Side-chain substitutions in a minibinder against a Campylobacterales ACT domain protein

A phenylalanine at the start of a target strand, directly after a loop aspartate, was the landmark of this site: side chains from two binder helices gathered around its ring. The target was an amino acid-binding ACT domain protein from Campylobacterales, possibly one domain of a longer chain, and the binder was a three-helix design of 67 residues. Nothing was tested in the laboratory, so every structure and every effect on binding here is a model's prediction.

Target sequence: MSKIIKQLSVFVENKKGELSDITTLLASSNVSIKSINLSDASDFGILRLIVSDNDKAKAILNEAGFSSRFTDVFAVEVSDHIGSFNSVIKALAKENINIEYTYTLSNAQIGAFIFKVSDRELTHAIKTLESDGINLLSEV

Starting binder: GPAERAKARALIAEIRRILKELAKGSPQFETLARRFVRRLENTNFSPDQIRRRFRSFLKALDILDNQ

Here is the predicted structure of the unmutated complex.
């Protein structure tokens, strides 16, 4: 079963109402946001979304004039014990896998994090973490 | 002037980061994005020209993505 999660990456401009417009479109179309992260930007940015319906979200945003594409990521389950996140970081670092970004995935029961690595290293990263006994989510 | 050139360089760096994320997963789009950024780097466009060209480039990618 695939551990690859689809992130919707939405081009945004740093202006008033941009995030409100996007989140309103999704809410009015019954698409829930499971996680959200805004890249650092002065003029332009990427709004990173984990949503309940990827194809619907992309279509609705495109019809409204927003540019977006899917990005392959993975989701790592991290317990609340001290050092659990560090164990994930160290496992990837040992294999020289660069983490481009990470952010929290909202889950009521267990902490989880979205991780982005290069597409070339994606399969290797997943296998490395699984071989270390780290649990990855198949869906969010 | 120098301030305008500095802003143009910063804007191109932002665009490069955005296109690295948005064009990823398509070798064709990655190639188009690299050519676009190289054009901006090698041409002395104003910040406003850079913004307009980037918006047009994104719309062109959207059209191709819908085929």
């Amino acid at each position: 079963m695939s551990k690859i999660i689809k992130q919707l990456s939405v081009f945004v401009e740093n202006k008033k109402g941009e995030l409100s417009d996007i989140t309103t479109l999704l809410a009015s179309s019954n698409v829930s946001i499971k996680s959200i992260n805004l890249s650092d930007a002065s003029d332009f940015g990427i709004l990173r979304l984990i949503v309940s319906d990827n194809d619907k979200a992309k279509a609705i945003l495109n019809e409204a004039g927003f540019s977006s594409r899917f990005t392959d990521v993975f989701a790592v389950e991290v317990s609340d014990h001290i050092g659990s996140f560090n164990s994930v970081i160290k496992a990837l670092a040992k294999e020289n896998i660069n983490i481009e970004y990470t952010y929290t995935l909202s889950n009521a029961q267990i902490g989880a994090f979205i991780f982005k690595v290069s597409d070339r290293e994606l399969t290797h990263a997943i296998k490395t973490l699984e071989s270390d006994g780290i649990n990855l989510l198949s869906e969010v | 002037g120098p301030a305008e050139r500095a802003k143009a360089r910063a804007l191109i760096a932002e665009i490069r980061r955005i296109l690295k994320e948005l064009a990823k997963g398509s070798p064709q789009f990655e190639t188009l994005a690299r050519r676009f950024v190289r054009r901006l780097e090698n041409t002395n466009f104003s910040p406003d020209q850079i913004r307009r060209r980037f918006r047009s480039f994104l719309k062109a990618l959207d059209i191709l993505d819908n085929q």

That phenylalanine, Phe44, formed a hydrophobic patch with target Phe11 and Ile46. The binder covered it with Leu11, Ile15, Ile18 and Leu22 from helix 1 and Phe54 and Leu58 from helix 3. Charged target residues, including Glu13, Asp43, Arg48 and Arg69, lay around it. Each variant was made from and compared with the reference, meaning the best design up to that point, initially the starting binder. All substitutions were in the binder.

Variant 1. Glu21Val, in helix 1, was predicted to weaken binding greatly. The glutamate had formed a salt bridge with target Arg48 and a hydrogen bond to Tyr101, while resting against Ile46 and Tyr101. Valine is short and has no polar group to serve those partners, which may be why the binder could no longer be placed reliably.

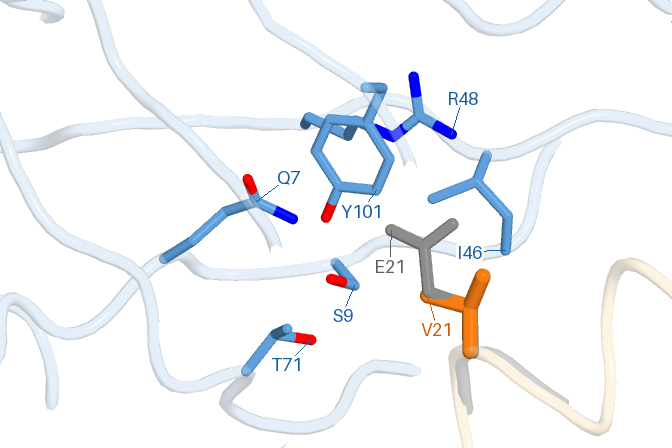
Binder Glu21Val laid onto the reference pose, with the old side chain in gray, the new one in orange and target residues, including Ile46, Arg48 and Tyr101, in blue. Dashes in these pictures mark polar contacts in a single prediction; a bond that most other predictions lack is treated as absent in the text.

Variant 2. With Lys7Glu/Ile18Arg, both in helix 1, the modelled interface deteriorated severely. Lys7 had only grazed target Asp43, whereas Ile18 had sat among target Phe11, Phe44 and Ile46. No dependable pose emerged. Burying a charged arginine in that patch was the likelier problem, although this pair alone could not separate the effects.

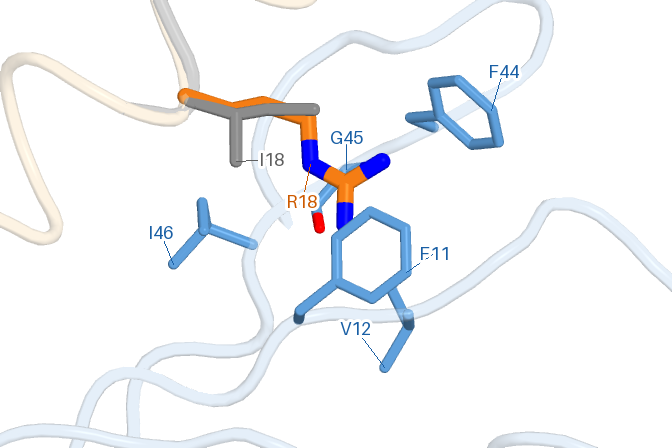
Binder Ile18Arg laid onto the reference pose, beside target Phe11, Phe44 and Ile46.

Variant 3. Glu14Trp/Arg55Lys was far inferior by the score. Glu14, in helix 1, had hydrogen-bonded to the target backbone from Ser42 to Phe44, and Arg55, in helix 3, had paired with target Glu13. The variant's placement was uncertain. Lysine preserved the positive charge, so suspicion fell mainly on the bulky tryptophan, but neither substitution was tried alone.

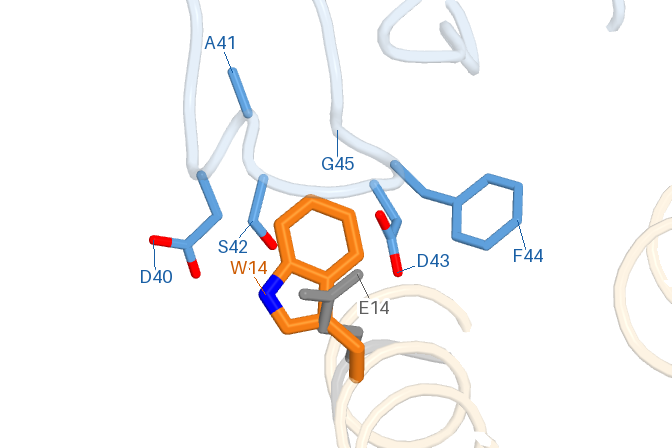
Binder Glu14Trp with the target stretch from Asp40 to Gly45.

Variant 4. Phe54Glu, in helix 3, was predicted to impair binding severely. The binder's ring had lain against target Phe11 and Phe44, and without it the model found no convincing arrangement. Glutamate probably cost twice, removing aromatic packing and putting a carboxylate where it would have to shed water.

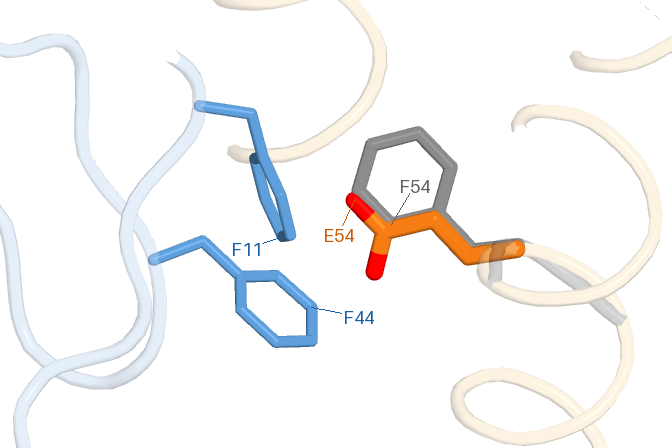
Binder Phe54Glu laid onto the reference pose, next to target Phe11 and Phe44.

Variant 5. The modelled interface deteriorated with Glu21Phe/Ala23Lys, at the end of helix 1. The binder took a different pose, in which neither new side chain held a steady contact. Ala23 had merely brushed target Arg69, so losing the polar bonds from Glu21 to target Arg48 and Tyr101 seemed the more plausible cause.

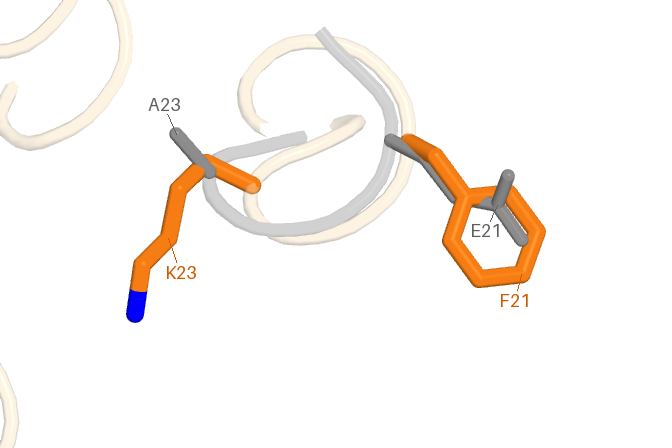
Binder Glu21Phe/Ala23Lys, with the reference superimposed on the variant.

Variant 6. Arg17Tyr/Glu21Ile, in helix 1, was predicted to weaken binding sharply. Arg17 had made only marginal contact with target Asp40, while Glu21 had been the partner of target Arg48. No trustworthy pose was obtained. Isoleucine presumably shared valine's inability to satisfy that arginine, though the tyrosine may have contributed.

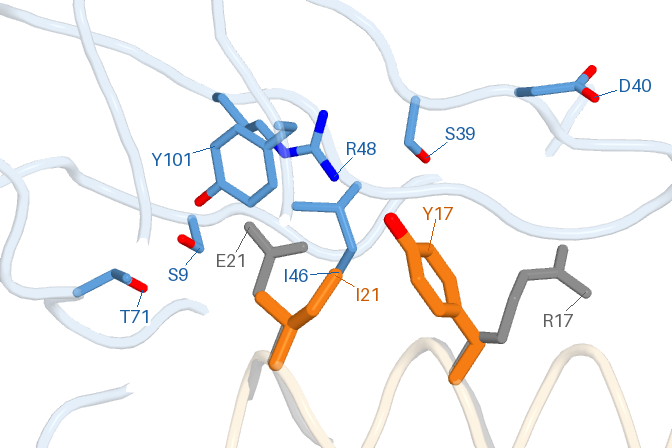
Binder Arg17Tyr/Glu21Ile laid onto the reference pose, near target Asp40, Ile46, Arg48 and Tyr101.

Variant 7. Glu14Tyr was, by the score, much inferior to the reference. The glutamate had hydrogen-bonded to the side chain of target Ser42 and the nearby backbone, and with tyrosine the complex became poorly defined. An aromatic ring was probably too large and rigid to reproduce those close polar contacts, even with a hydroxyl at its tip.

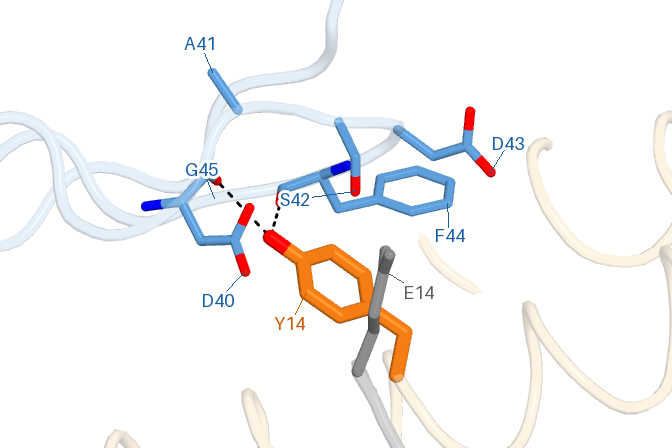
Binder Glu14Tyr beside target Ser42, Asp43, Phe44 and their neighbours.

Variant 8. Glu14Gln was predicted to strengthen binding. The glutamate had made its hydrogen bonds at the price of holding a negative charge near target Asp43. Glutamine kept the bonds to target Ser42 and to the backbone of Asp43 and Phe44, gave up the one to the Ser42 backbone, and both bonded to and rested against Asp43. An amide of nearly the same shape had apparently replaced repulsion with a hydrogen-bond donor. This variant became the reference.

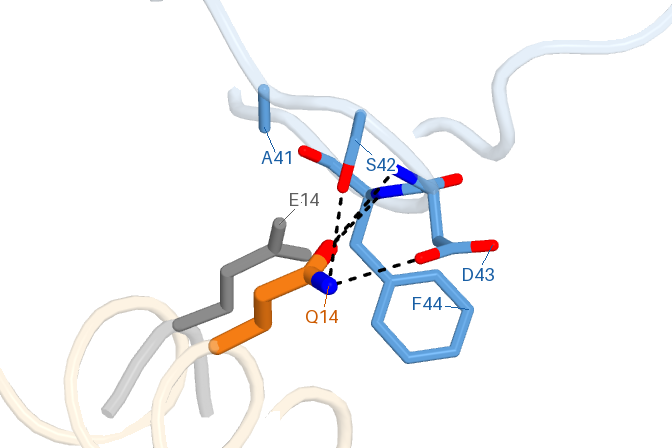
Binder Glu14Gln with target Ala41, Ser42, Asp43 and Phe44.

Variant 9. Ile18Trp/Glu21Leu, in helix 1, made the modelled interface deteriorate greatly. Ile18 had fitted against target Phe11, Phe44, Gly45 and Ile46, and Glu21 had paired with target Arg48. The binder shifted to another pose, where neither replacement engaged the target consistently. Crowding by tryptophan, loss of the salt bridge, or both could have been responsible.

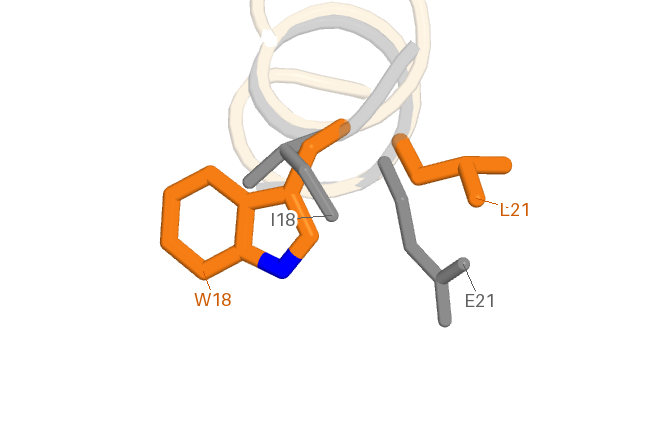
Binder Ile18Trp/Glu21Leu, with the reference overlaid on the variant.

Variant 10. Asn66Asp, near the end of helix 3, left predicted binding essentially unchanged. Both side chains only skimmed target Asn62, so the added charge seemed to have little to act on. The substitution was not kept.

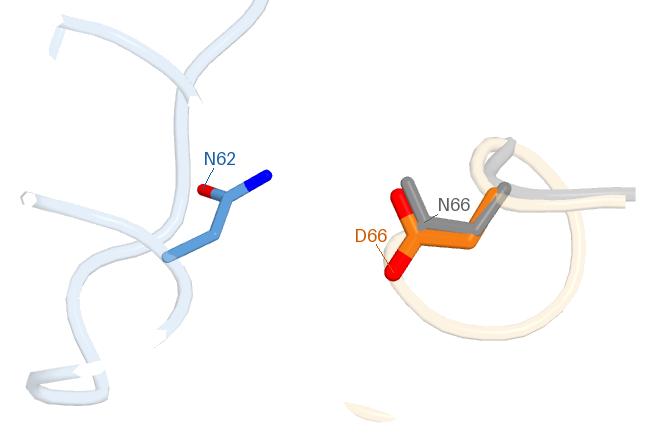
Binder Asn66Asp next to target Asn62.

Variant 11. Asp62Pro, in helix 3, was predicted to impair binding. The aspartate had leaned on target Ser67 and hydrogen-bonded to it, whereas proline made only glancing contact with target Asn62. New packing between binder Arg55 and target Glu13 did not compensate. Besides losing the bond, proline may have strained the helix, since it has no backbone amide hydrogen.

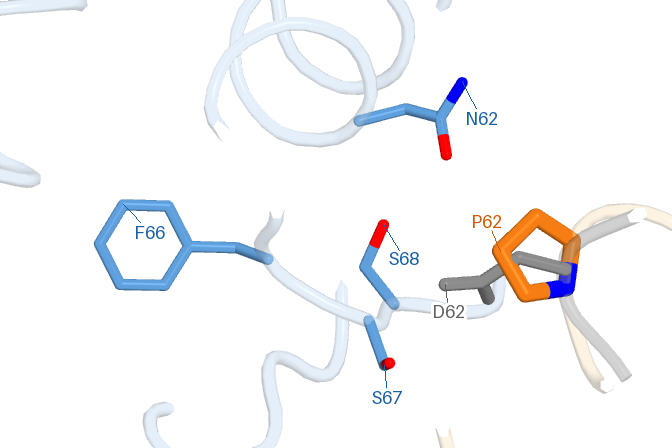
Binder Asp62Pro with target Asn62, Phe66, Ser67 and Ser68.

Variant 12. Ile15Val/Lys24Phe was superior by the score. In helix 1, valine maintained isoleucine's contact with target Phe44. In the following loop, Lys24 had paired with target Glu100 but also sat near the like charge of Lys116, and phenylalanine found no lasting partner. Elsewhere, binder Glu21 gained a hydrogen bond to target Gln7 and contact with Ser9, and binder Leu22 settled against target Arg69. The end of helix 1 may have seated better, though neither substitution could be credited separately. Both were carried forward.

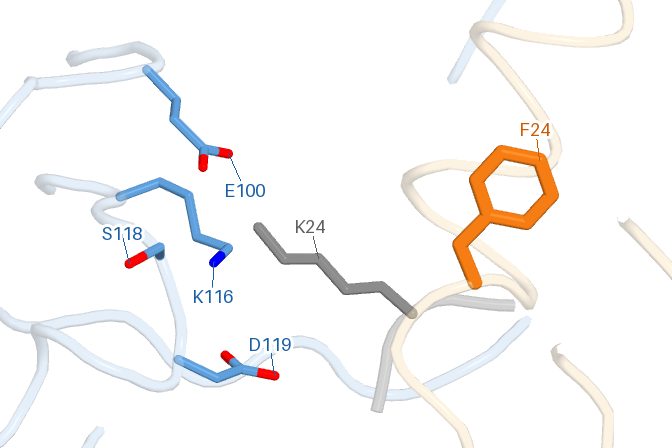
Binder Lys24Phe near target Glu100, Lys116, Ser118 and Asp119.

Variant 13. Glu21Val, made in the updated reference, was predicted to impair binding greatly. Valine still touched target Ile46, but the salt bridge to Arg48 and the hydrogen bonds to Gln7, Ser9 and Tyr101 were gone. Binder Leu22 also lost target Ser9, while binder Phe24 gained contact with target Asp119. The value of position 21 thus appeared to lie mostly in its polar network.

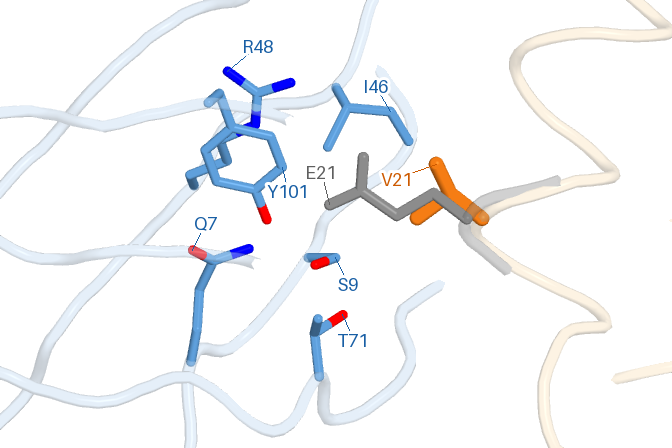
Binder Glu21Val among target Gln7, Ser9, Ile46, Arg48 and Tyr101.

Variant 14. The modelled interface deteriorated sharply with Ile18Tyr. Tyrosine retained contact with target Phe11, Gly45 and Ile46 but lost Phe44. One helical turn away, binder Glu21 lost its hydrogen bonds to target Gln7 and Ser9, and a new contact from binder Phe24 to target Asp119 did not make up for it. The larger ring probably displaced helix 1 enough to disturb its neighbours.

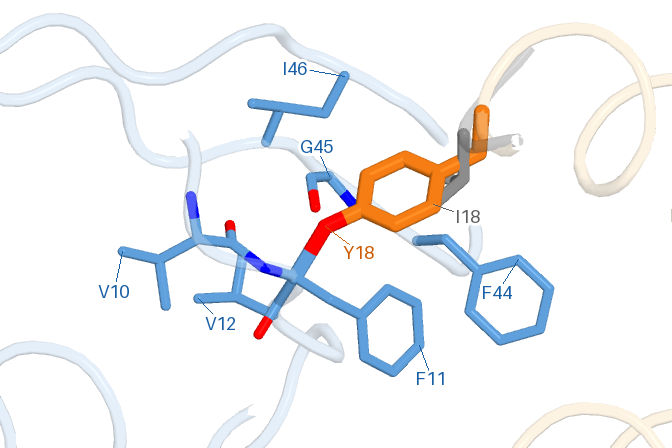
Binder Ile18Tyr with target Phe11, Phe44, Gly45 and Ile46.

Variant 15. Ser26Asp/Asp62Ala was predicted to weaken binding by a wide margin. Ser26, in the loop after helix 1, had scarcely reached target Arg69, and Asp62 had hydrogen-bonded to target Ser67. The pose changed, leaving both new residues without a stable partner. Losing the Ser67 bond fitted the proline result, but the added loop charge could also have mattered.

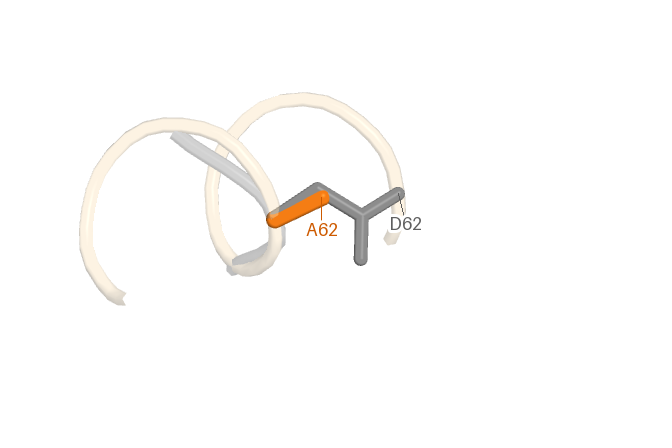
Binder Asp62Ala, with the reference laid onto the variant's pose.

Variant 16. Lys7Glu was about level with the reference by the score. Lys7 had formed a salt bridge with target Asp43 in this reference, whereas glutamate made no persistent contact, and binder Gln14 also lost a hydrogen bond to Asp43. The contacts did not explain why this cost so little. The result pointed further toward Ile18Arg as the trouble in variant 2, albeit in a different background. Lys7 was retained.

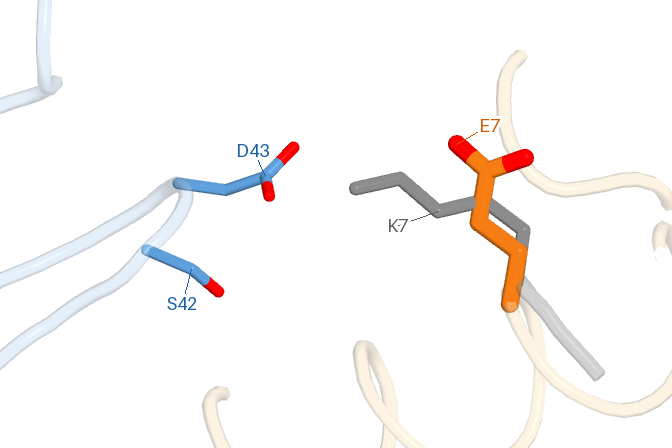
Binder Lys7Glu beside target Ser42 and Asp43.

Variant 17. Gln14Tyr/Leu58Ser was predicted to impair binding heavily. Gln14 had bonded to the target from Ser42 to Phe44, and Leu58, in helix 3, had covered target Phe11 and Ser67. The binder adopted another pose, with neither new residue steadily in contact. Tyrosine at position 14 had been damaging alone in variant 7, so any extra cost of losing the leucine remained unknown.

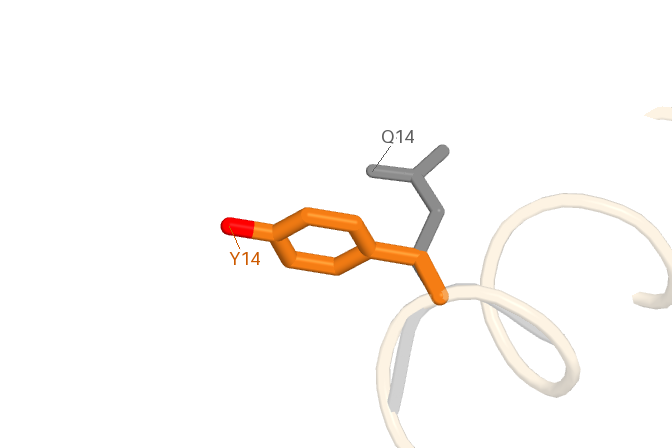
Binder Gln14Tyr, with the reference superimposed on the variant.

Variant 18. With Phe24Ala, the modelled interface improved. The phenylalanine had lacked a regular partner, whereas Ala24 formed a backbone hydrogen bond with target Arg69, and binder Gly25 formed one with target Asp119. Binder Leu22 gave up its packing against Arg69. Removing an idle ring probably let the loop's main chain approach the target. This variant became the reference.

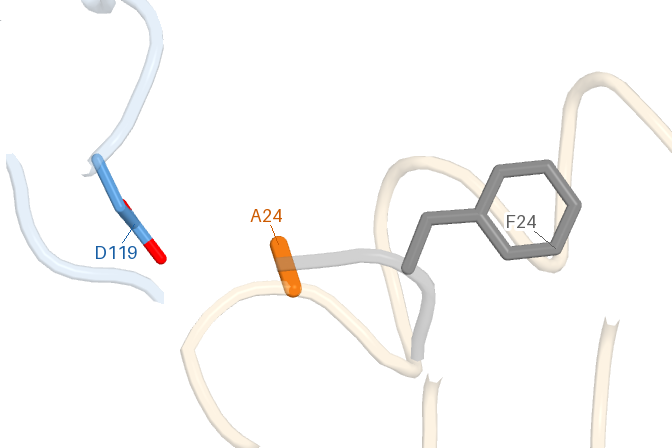
Binder Phe24Ala near target Asp119, with the reference laid onto the variant's pose.

Variant 19. Glu21Asn was predicted to weaken binding. Asparagine still touched target Ile46 and hydrogen-bonded to Arg48, but it lacked the salt bridge and the bonds to Gln7, Ser9 and Tyr101. Polarity alone seemed insufficient where glutamate had supplied both charge and reach, and Glu21 stayed.

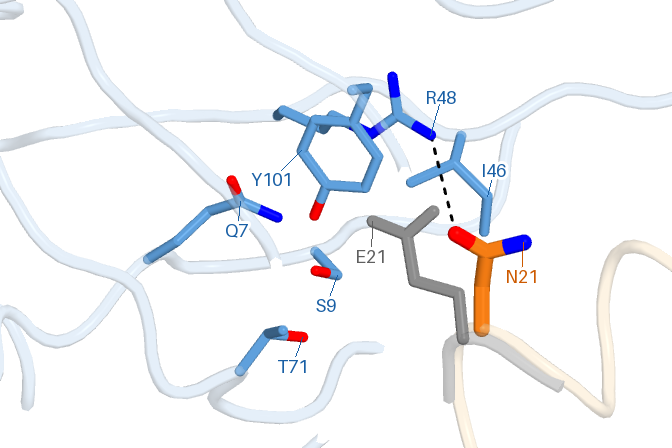
Binder Glu21Asn among target Gln7, Ser9, Ile46, Arg48 and Tyr101.

The best design overall was variant 18, which differed from the start by Glu14Gln/Ile15Val/Lys24Ala. It was far superior to the starting binder by the score, and its interface was predicted with confidence.

Final binder: GPAERAKARALIAQVRRILKELAAGSPQFETLARRFVRRLENTNFSPDQIRRRFRSFLKALDILDNQ

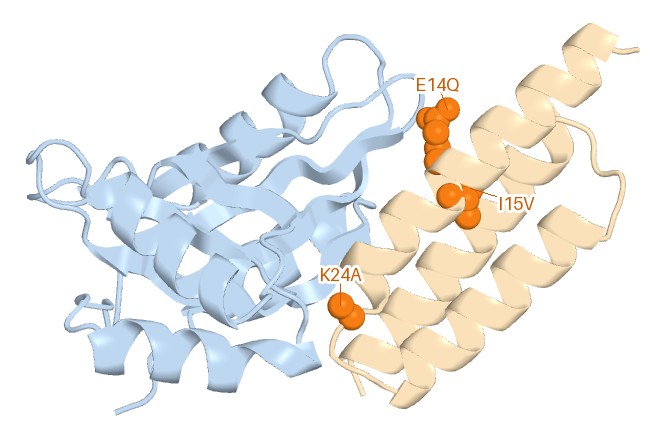
The whole final complex, with the target in pale blue, the binder in pale orange and the side chains from Glu14Gln/Ile15Val/Lys24Ala as orange spheres.

For this target, the predictions favored a closely fitted hydrophobic centre flanked by specific polar contacts. Over target Phe11, Phe44 and Ile46, that meant isoleucine at binder position 18 and phenylalanine at 54, accompanied by Leu11, Val15, Leu22 and Leu58. On one flank, position 21 did best as glutamate, reaching target Arg48, Gln7, Ser9 and Tyr101. On the other, position 14 did best as neutral glutamine, bonding to the loop around target Asp43. Small alanine was preferred at 24, and Asp62 appeared worth keeping for its bond to target Ser67, while positions 7 and 66 tolerated an acidic replacement. The predictions argued against aromatic bulk at 14 or 18, charge within the hydrophobic centre, proline at 62, and shorter or nonpolar side chains at 21.